Nanobody design against a Sel1 repeat family protein

This site on a Sel1 repeat family protein poses a problem of mixed chemistry. Its helices display leucine and isoleucine side chains, with lysines, a glutamate and aromatic rings close by. A binder has to cover greasy surface without stripping water from charged groups and leaving them unpaired. The structures and binding effects described here may be plausible, but all are computed predictions and none is measured.

The target sequence, which may be one domain of the protein: MKNCQQIIQLAKQGDAQSQYELGLMYELGAGVDKDLSQAFEWYQKSAQQEQAKAQYNLGIFFALGKGTKKDIIKSKQWIRRANENGYSGASIF

The starting nanobody (VHH): QLQLVESGGGLVQAGGSMRLSCAASRNTFELLTGWHRQAPGKQRELVAKILGDLTNYADSVKGRFTISRDNTKNTVYLQMNSLKVEDTAVYYCAATDPTTKENYWGQGTQVTVSS

Structure prediction before any mutation:
Amino acid sequence: MKNCQQIIQLAKQGDAQSQYELGLMYELGAGVDKDLSQAFEWYQKSAQQEQAKAQYNLGIFFALGKGTKKDIIKSKQWIRRANENGYSGASIF
Amino acid sequence: QLQLVESGGGLVQAGGSMRLSCAASRNTFELLTGWHRQAPGKQRELVAKILGDLTNYADSVKGRFTISRDNTKNTVYLQMNSLKVEDTAVYYCAATDPTTKENYWGQGTQVTVSS
């Protein structure tokens, strides 16, 4: 099991899965203080590397205006991309 | 930690309308909230869902059903118009935290559409 410091180090080194996990940590305040802007930035980095769960969460952030300006068009685009990358939770938006 | 209570079900004639309500114990704006239904002998299926301002519908209900919310009452609605006998089912309110994937379900309300 990776600890918070391992996740942070791997995310900074470009590991897409760890970038997604760091986004979760900032969104939930788990192991770091909650920070939606940081969560958005880490989800975006992970999503740009085609991490499907991060793409879905990034889409949710755009839909709700969490850590970013609300943007329904980008939300739908990222959710569609997550679906195309095999994340079934994205299949309806 | 989240409770959902459905109301508004009952008996309605085909072609009629009915509105279901889902009262939540707290705000659900940031949750994927919606309606599922289960007819006798069938699998539970998604009917409609809402997240923030995004909505989505099953193909079988598009144009007839509308999901909406009132954040001041922590309530999500399903307006069902042009009801058909095949809409007969137990309707469940459900919410999913899109981050943690935690699911919350109501106990269901029966909708019966008679011909």
């Amino acid at each position: 099991m990776k600890n918070c410091q391992q996740i942070i180090q791997l995310a900074k080194q470009g590991d897409a899965q760890s970038q997604y996990e760091l986004g979760l940590m900032y969104e939930l305040g788990a192991g770091v203080d909650k920070d939606l802007s940081q969560a958005f930035e880490w989800y975006q980095k992970s999503a740009q590397q085609e991490q499907a769960k991060a793409q879905y969460n990034l889409g949710i952030f755009f839909a709700l205006g969490k850590g970013t300006k609300k943007d329904i068009i980008k939300s739908k685009q990222w959710i569609r991309r997550a679906n195309e990358n095999g994340y079934s939770g994205a299949s309806i938006f | 930690q989240l409770q959902l209570v459905e109301s508004g079900g009952g008996l309605v004639q085909a072609g009629g309308s009915m509105r279901l309500s889902c009262a939540a114990s707290r705000n659900t704006f940031e949750l994927l909230t919606g309606w599922h239904r289960q007819a006798p002998g069938k699998q539970r299926e998604l009917v409609a869902k809402i997240l923030g301002d995004l909505t989505n519908y099953a193909d079988s209900v598009k144009g007839r059903f509308t999901i909406s919310r009132d954040n001041t009452k922590n309530t999500v609605y399903l307006q069902m118009n042009s009801l058909k006998v095949e809409d007969t089912a137990v309707y469940y309110c459900a919410a999913t935290d899109p981050t943690t994937k935690e699911n919350y379900w109501g106990q269901g309300t029966q909708v019966t559409v008679s011909s």

Numbering runs sequentially along each chain and follows no antibody scheme. In the starting model, Phe29 and Glu30 of the binder's CDR1 rest on target Leu64, Glu30 pairs with target Lys66, and Leu32 meets target Phe93. CDR2 lies over the target's nonpolar patch, with binder Lys49 against target Ile92, while CDR3 reaches target Glu27, Leu28, Ile60 and Tyr87. Each trial makes replacements in the binder and is compared with the parent, the best design up to that point.

1. The binder receives tryptophan in place of Leu51 and glutamate in place of Asn56, both in CDR2. Leu51 lies against target Ile60, Leu64 and Phe93. Asn56 touches target Ile92 and Phe93 and hydrogen bonds to the Ile92 backbone. The variant ranks worse, and the parent stays. No reliable bound arrangement emerges, so the new contacts are unknown. An indole may be too large for the leucine's space, and a carboxylate may be poorly suited to nonpolar neighbours, but the two effects cannot be separated.

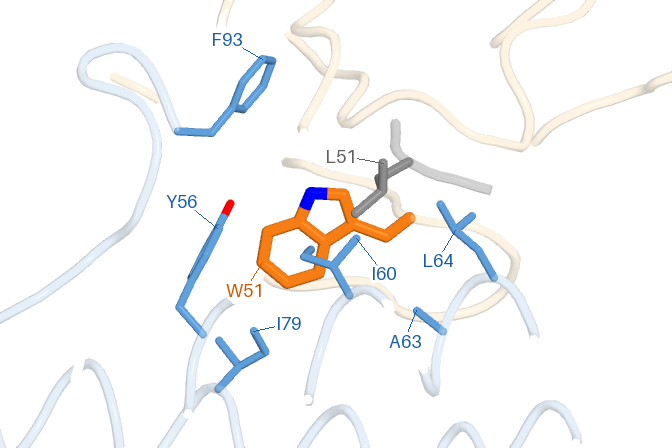
Tryptophan in place of Leu51 near target Ile60, Leu64 and Phe93, with the old side chain gray, the new one orange and target residues blue. Throughout, dashed lines are the polar contacts of just the one model drawn; the text goes by what most predictions agree on, which may be fewer bonds.

2. This trial puts aspartate in place of Gly52 and arginine in place of Leu54, again in CDR2. Gly52 only grazes target Leu64, whereas Leu54 sits among target Ala63, Ile72, Lys76 and Phe93. The pair ranks worse and is dropped. The binder cannot be placed with confidence. Both replacements bring charge to a largely hydrophobic surface, where shedding water is probably costly, and the arginine may also be repelled by target Lys76.

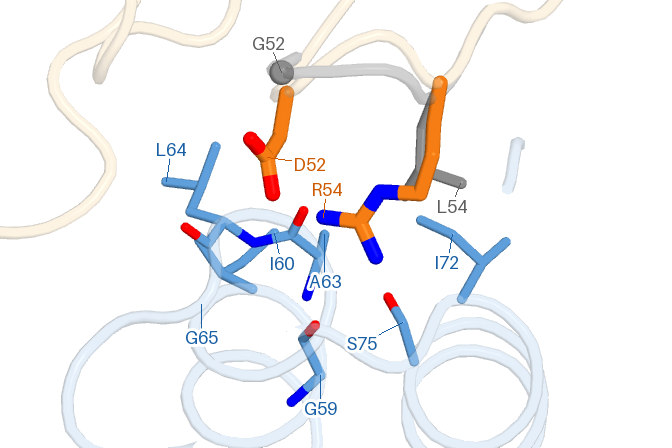
Arginine in place of Leu54 and aspartate in place of Gly52, laid onto the parent's pose beside target Ala63, Leu64 and Ile72.

3. Glutamine goes in place of Leu51, and serine in place of Asp53. The leucine covers target Ile60, Leu64 and Phe93, and the aspartate forms a salt bridge from CDR2 to target Lys70. Against the parent, the design ranks worse and is set aside. Its position on the target is uncertain. An amide is likely a poor substitute for hydrocarbon on this patch, and serine has no charge to offer the lysine.

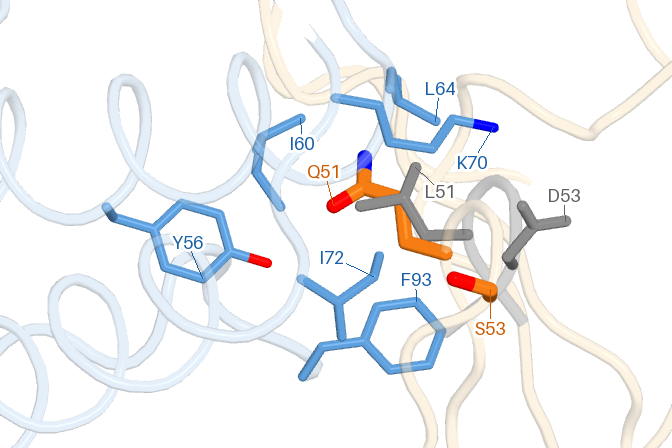
Glutamine in place of Leu51 and serine in place of Asp53, with target Ile60, Leu64, Lys70 and Phe93.

4. The replacements are methionine in place of Thr55 in CDR2 and asparagine in place of Thr99 in CDR3. Thr55 just brushes target Phe93. Thr99 hydrogen bonds to target Glu27 and lies against both that residue and target Leu28. The result ranks worse, leaving the parent unchanged. There is no dependable model of the complex. Threonine offers a hydroxyl to the acid and a methyl group for packing, a combination that asparagine may fail to reproduce, though the methionine could also contribute.

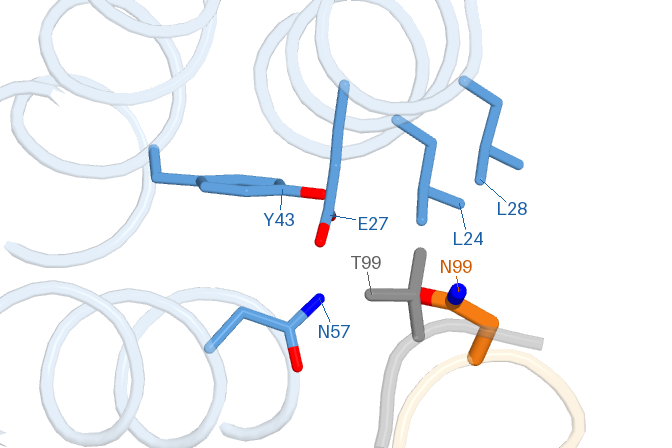
Asparagine in place of Thr99, with target Leu24, Glu27 and Leu28.

5. Aspartate stands in place of Glu30 in CDR1, and tyrosine in place of Pro98 in CDR3. Glu30 touches target Leu64 and pairs with target Lys66, while Pro98 rests on target Ile60. The variant ranks about the same, so the parent is kept. The shorter Asp30 loses the salt bridge and scarcely reaches Leu64. Tyr98 hydrogen bonds to target Glu27 and Lys66 and lies against target Glu27, Asn57 and Ile60. The whole binder shifts, bringing its framework residues His36 and Leu46 onto target Phe93, with His36 also hydrogen bonding to the target's Ile92 backbone. Meanwhile binder Lys49 leaves Ile92, and binder Leu54 and Asn56 leave Phe93. The gains and losses appear to cancel.

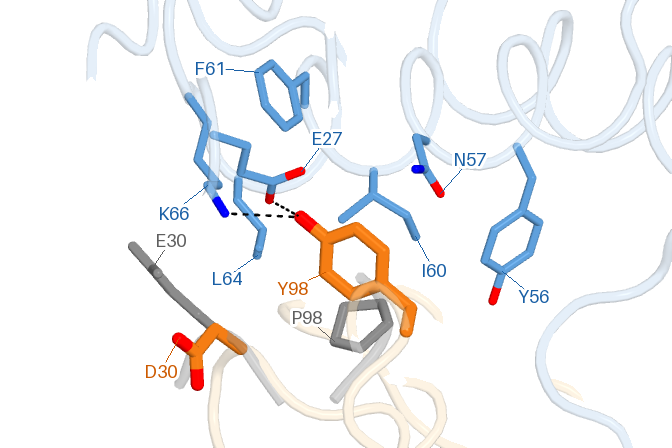
Tyrosine in place of Pro98 and aspartate in place of Glu30, with target Glu27, Asn57, Ile60, Leu64 and Lys66.

6. This trial combines tyrosine in place of Phe29 in CDR1 with serine in place of Asp53. Phe29 leans on target Leu64, and Asp53 pairs with target Lys70. It ranks worse, and neither replacement is carried forward. The new contacts cannot be read reliably. Ser53 is shared with trial 3, which points to the missing carboxylate as a likely cause, although the added hydroxyl at position 29 is not ruled out.

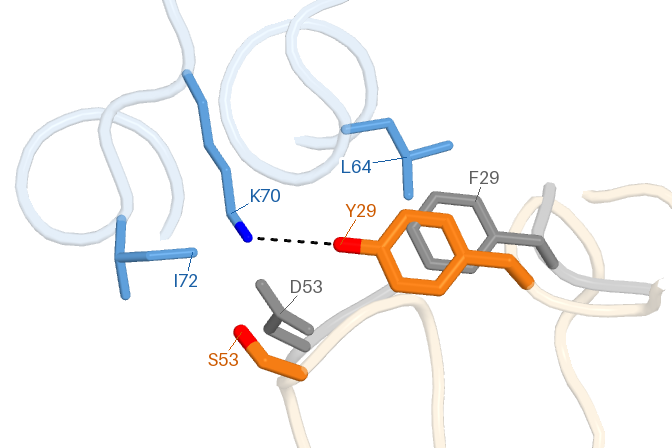
Tyrosine in place of Phe29 and serine in place of Asp53, with target Leu64, Lys70 and Ile72.

7. The binder takes isoleucine in place of Leu32 in CDR1 and tyrosine in place of Asn56. Both old residues touch target Phe93, and Asn56 also meets target Ile92 and hydrogen bonds to its backbone. This design ranks better and becomes the parent. Ile32 keeps the Phe93 contact, and Tyr56 lies against Ile92 and Phe93 without the hydrogen bond. A broad ring may cover these nonpolar loop residues well enough to outweigh that loss, or isoleucine may simply fit Phe93 more closely.

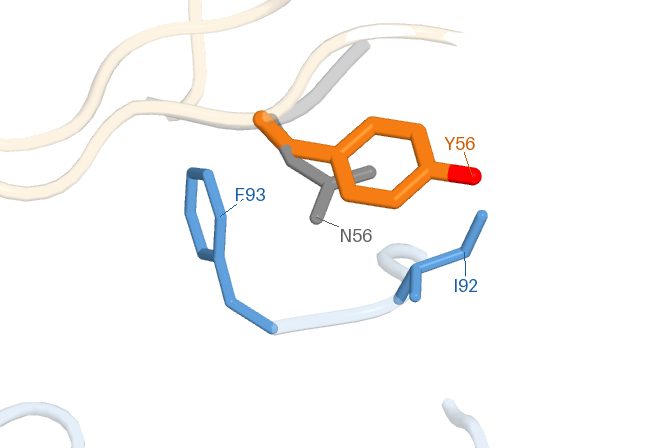
Tyrosine in place of Asn56, with target Ile92 and Phe93.

8. Serine goes in place of Phe29, and glutamate in place of Asp53. In the parent, Phe29 contacts target Leu64 and Asp53 forms its salt bridge with target Lys70. The pair ranks better, and both replacements are carried forward. Ser29 only skims Leu64, Glu53 lies against target Ile72 with no steady salt bridge, and binder Tyr56 loses its contact with target Phe93. These contacts do not readily explain the gain. Glutamate's extra methylene may help it reach Ile72 while keeping a negative charge near the lysine, and the ring at position 29 appears dispensable.

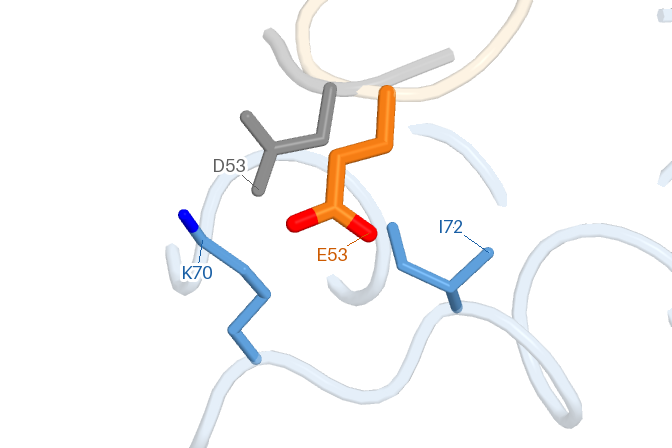
Glutamate in place of Asp53, with target Lys70 and Ile72.

9. The replacements are threonine in place of Glu53 and valine in place of Thr99. Glu53 rests on target Ile72, while Thr99 touches target Glu27 and Leu28 and hydrogen bonds to the former. The variant ranks far worse and is discarded. It finds no convincing position on the target. Valine has nearly the shape of threonine but no hydroxyl, so it may leave Glu27 covered and without a partner. The shorter, uncharged side chain at position 53 could add to the cost.

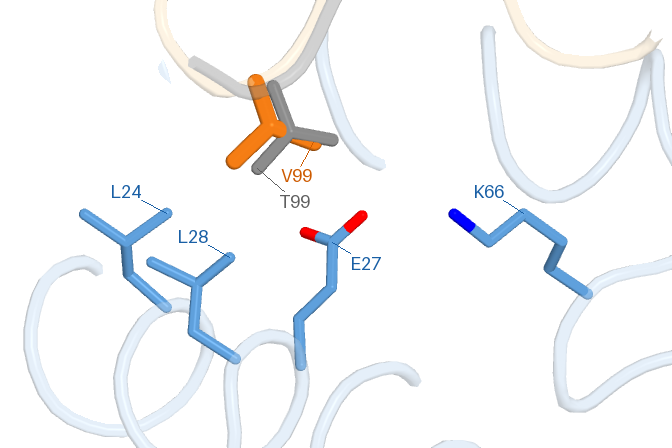
Valine in place of Thr99, with target Leu24, Glu27, Leu28 and Lys66.

10. This trial puts isoleucine in place of Leu51 and phenylalanine in place of Leu54. Leu51 meets target Ile60, Leu64 and Phe93, and in this parent Leu54 meets target Ala63, Lys76 and Phe93. The design ranks far worse, so both leucines stay. The modelled complex is too uncertain to show contacts. Since both new residues are hydrophobic, shape is the likely problem: isoleucine branches closer to the backbone, and phenylalanine is larger and flat.

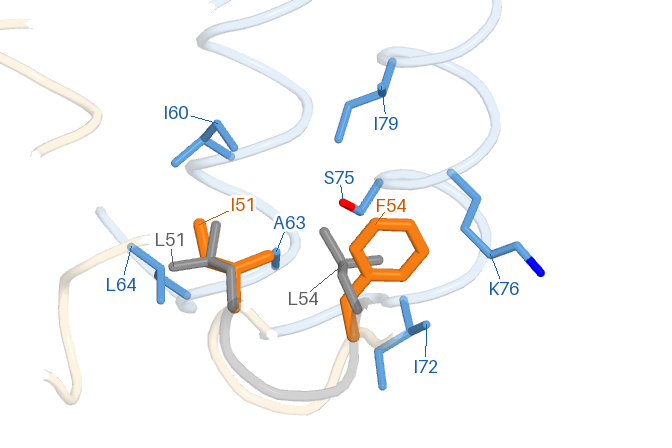
Phenylalanine in place of Leu54 and isoleucine in place of Leu51, with target Ile60, Ala63, Leu64, Ile72 and Lys76.

11. CDR2 receives alanine in place of Gly52 and isoleucine in place of Thr55. Gly52 has no lasting contact with the target here, and Thr55 grazes target Phe93. Together the replacements rank better, giving a new parent. Ala52 lightly touches target Ala63, Leu64 and Lys70, and Ile55 still only grazes Phe93, so direct contacts explain little. Alanine and isoleucine may instead steady the loop that presents their neighbours. In keeping with that idea, this design shows binder Glu53 paired with target Lys70 and binder Leu54 against target Ile72.

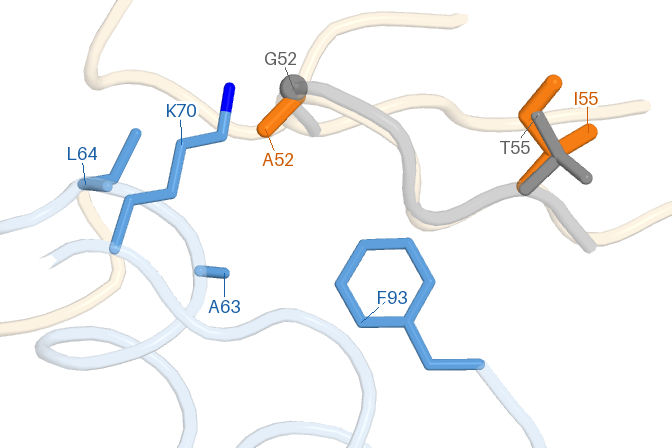
Alanine in place of Gly52 and isoleucine in place of Thr55, with target Ala63, Leu64, Lys70 and Phe93.

12. Lysine stands in place of Glu53, and alanine in place of Pro98. Glu53 bridges to target Lys70 and lies along target Ile72, while Pro98 sits on target Ile60. The variant ranks worse than the parent, which is retained. Lys53 still touches Ile72, Ala98 still touches Ile60, and binder Ala52 settles onto target Ala63, but the salt bridge is gone. With the packing largely intact, a positive charge beside Lys70 is a plausible cause. Losing proline's rigidity may also matter.

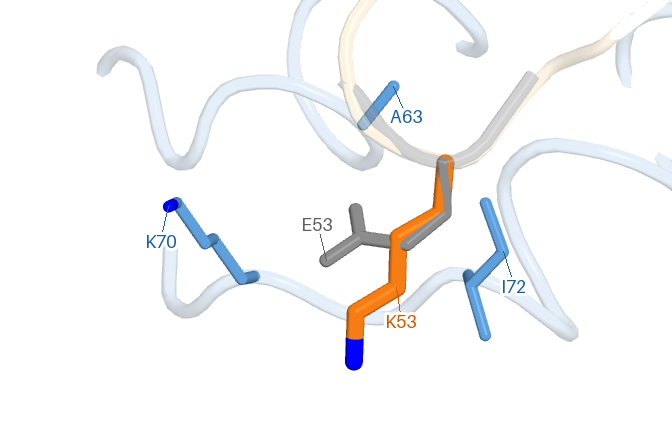
Lysine in place of Glu53, with target Ala63, Lys70 and Ile72.

13. The binder takes isoleucine in place of Leu51 and phenylalanine in place of its own Tyr56. Leu51 covers target Ile60, Leu64 and Phe93, and the tyrosine rests on target Ile92. The result ranks far worse and is not kept. No trustworthy binding geometry is predicted. Ile51 also appears in trial 10, which suggests that branching next to the backbone is poorly tolerated here, though neither trial isolates it.

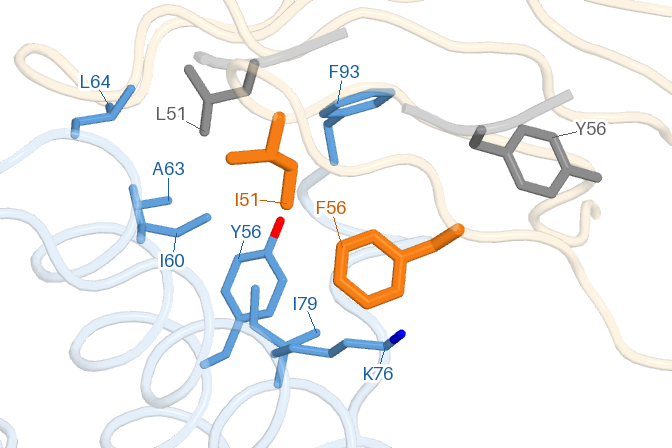
Isoleucine in place of Leu51 and phenylalanine in place of binder Tyr56, with target Ile60, Ala63, Leu64 and Phe93.

14. This trial pairs methionine in place of Glu53 with isoleucine in place of Leu54. Glu53 engages target Lys70 and Ile72, and Leu54 sits among target Ala63, Ile72, Lys76 and Phe93. It ranks far worse, and the parent stands. Met53 forms no salt bridge and hardly reaches Ile72, while Ile54 keeps only Phe93. The loss probably reflects both the missing charge and an isomer that cannot reach the target's helices as leucine does.

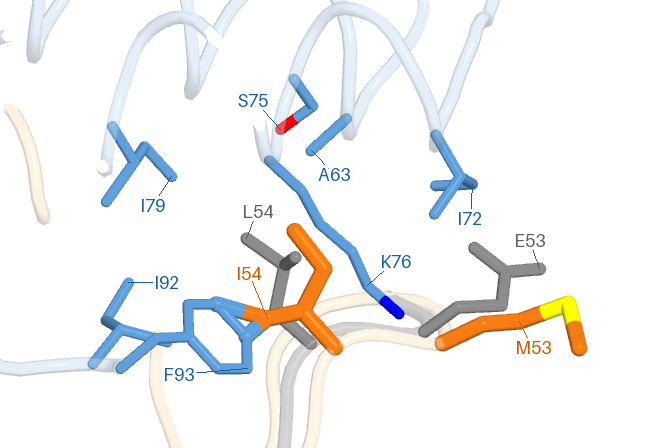
Isoleucine in place of Leu54 and methionine in place of Glu53, with target Ala63, Ile72, Lys76 and Phe93.

15. Phenylalanine goes in place of Glu53, and valine in place of binder Tyr56. The glutamate pairs with target Lys70 and touches target Ile72, and the tyrosine contacts target Ile92. This combination ranks far worse and is dropped. Phe53 keeps the Ile72 contact without the salt bridge, and Val56 meets target Phe93 instead of Ile92. Nonpolar contact alone seems insufficient at position 53, although the smaller residue at 56 may share the blame.

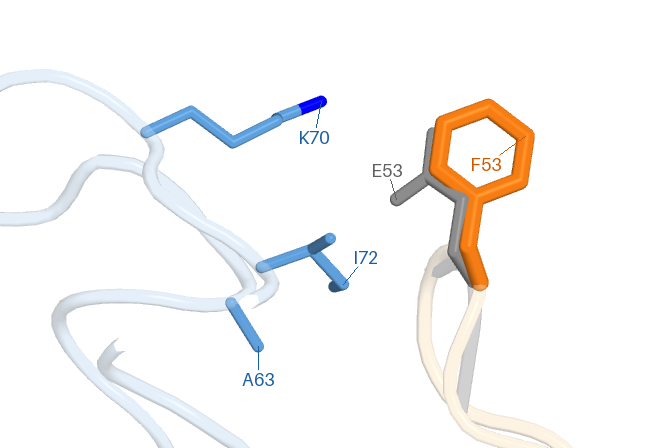
Phenylalanine in place of Glu53, with target Ala63, Lys70 and Ile72.

16. CDR3 receives methionine in place of Pro98 and valine in place of Thr100. Pro98 lies on target Ile60, and Thr100 brushes target Leu28. The design ranks far worse, leaving the parent in place. Met98 moves off Ile60 to the target's Tyr56 and Tyr87, and Val100 makes no persistent contact. Binder Glu30 regains a salt bridge with target Lys66 that the parent lacks, but the binder's Tyr56 loses target Ile92. The flexible methionine may pull the loop away from Ile60, a contact that tyrosine preserves in trial 5.

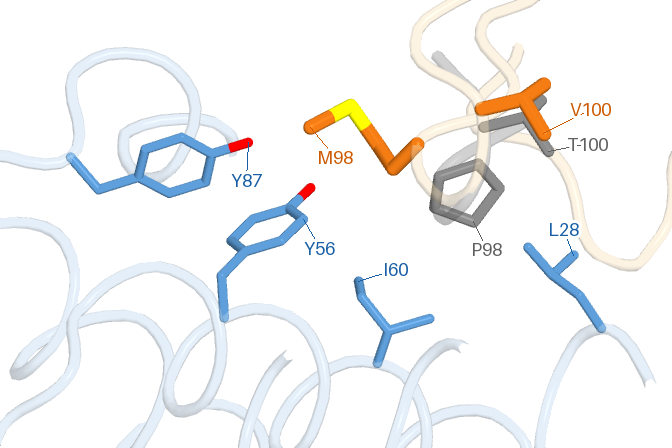
Methionine in place of Pro98 and valine in place of Thr100, with target Leu28, Tyr56, Ile60 and Tyr87.

17. The replacements are lysine in place of binder Tyr56 and glycine in place of Lys101 in CDR3. The tyrosine touches target Ile92, and Lys101 hydrogen bonds to target Tyr87. The variant ranks about level with the parent, which is kept. Lys56 lies against target Phe93, and Gly101 has no steady partner. Lysine's long hydrocarbon stem may stand in for the ring, and the bond to Tyr87 may be worth little, unless opposing effects cancel.

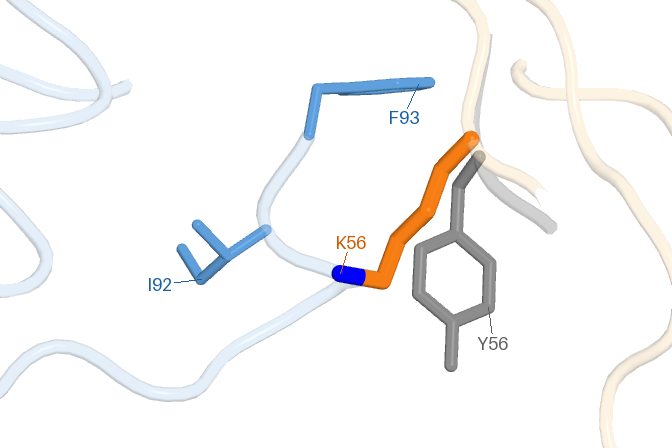
Lysine in place of binder Tyr56, with target Ile92 and Phe93.

The best design overall is the one from trial 11, which carries Ser29, Ile32, Ala52, Glu53, Ile55 and Tyr56. It ranks far better than the starting nanobody, and its interface is predicted with confidence.

Its sequence: QLQLVESGGGLVQAGGSMRLSCAASRNTSELITGWHRQAPGKQRELVAKILAELIYYADSVKGRFTISRDNTKNTVYLQMNSLKVEDTAVYYCAATDPTTKENYWGQGTQVTVSS

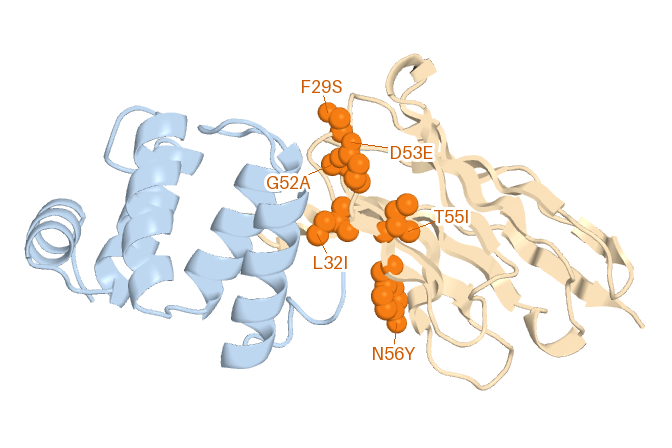
The whole final complex, with the target pale blue, the binder pale orange and the side chains that differ from the start as orange spheres.

The predictions favor a binder whose CDR2 fits the hydrophobic patch closely, with leucine at 51 over target Ile60, Leu64 and Phe93, and leucine at 54 among target Ala63, Ile72, Lys76 and Phe93. Between them they favor an acid at 53, where glutamate can reach both target Lys70 and Ile72. Binder Ile32 and Lys49 add contact with target Phe93, and position 56 suits tyrosine, or perhaps lysine, against the target's loop. Binder Ala52 and Ile55 may support CDR2 while touching little. In CDR3, the favored residues are Pro98 on target Ile60 and Thr99, with its hydroxyl, at target Glu27. A ring at binder position 29 and a lysine at 101 appear optional.

Because the replacements come in pairs, each single preference remains an inference. Taken together, the predictions argue against polar, bulkier or beta-branched substitutes for the two leucines, against removing or reversing the charge at 53, and against giving up the threonine at 99.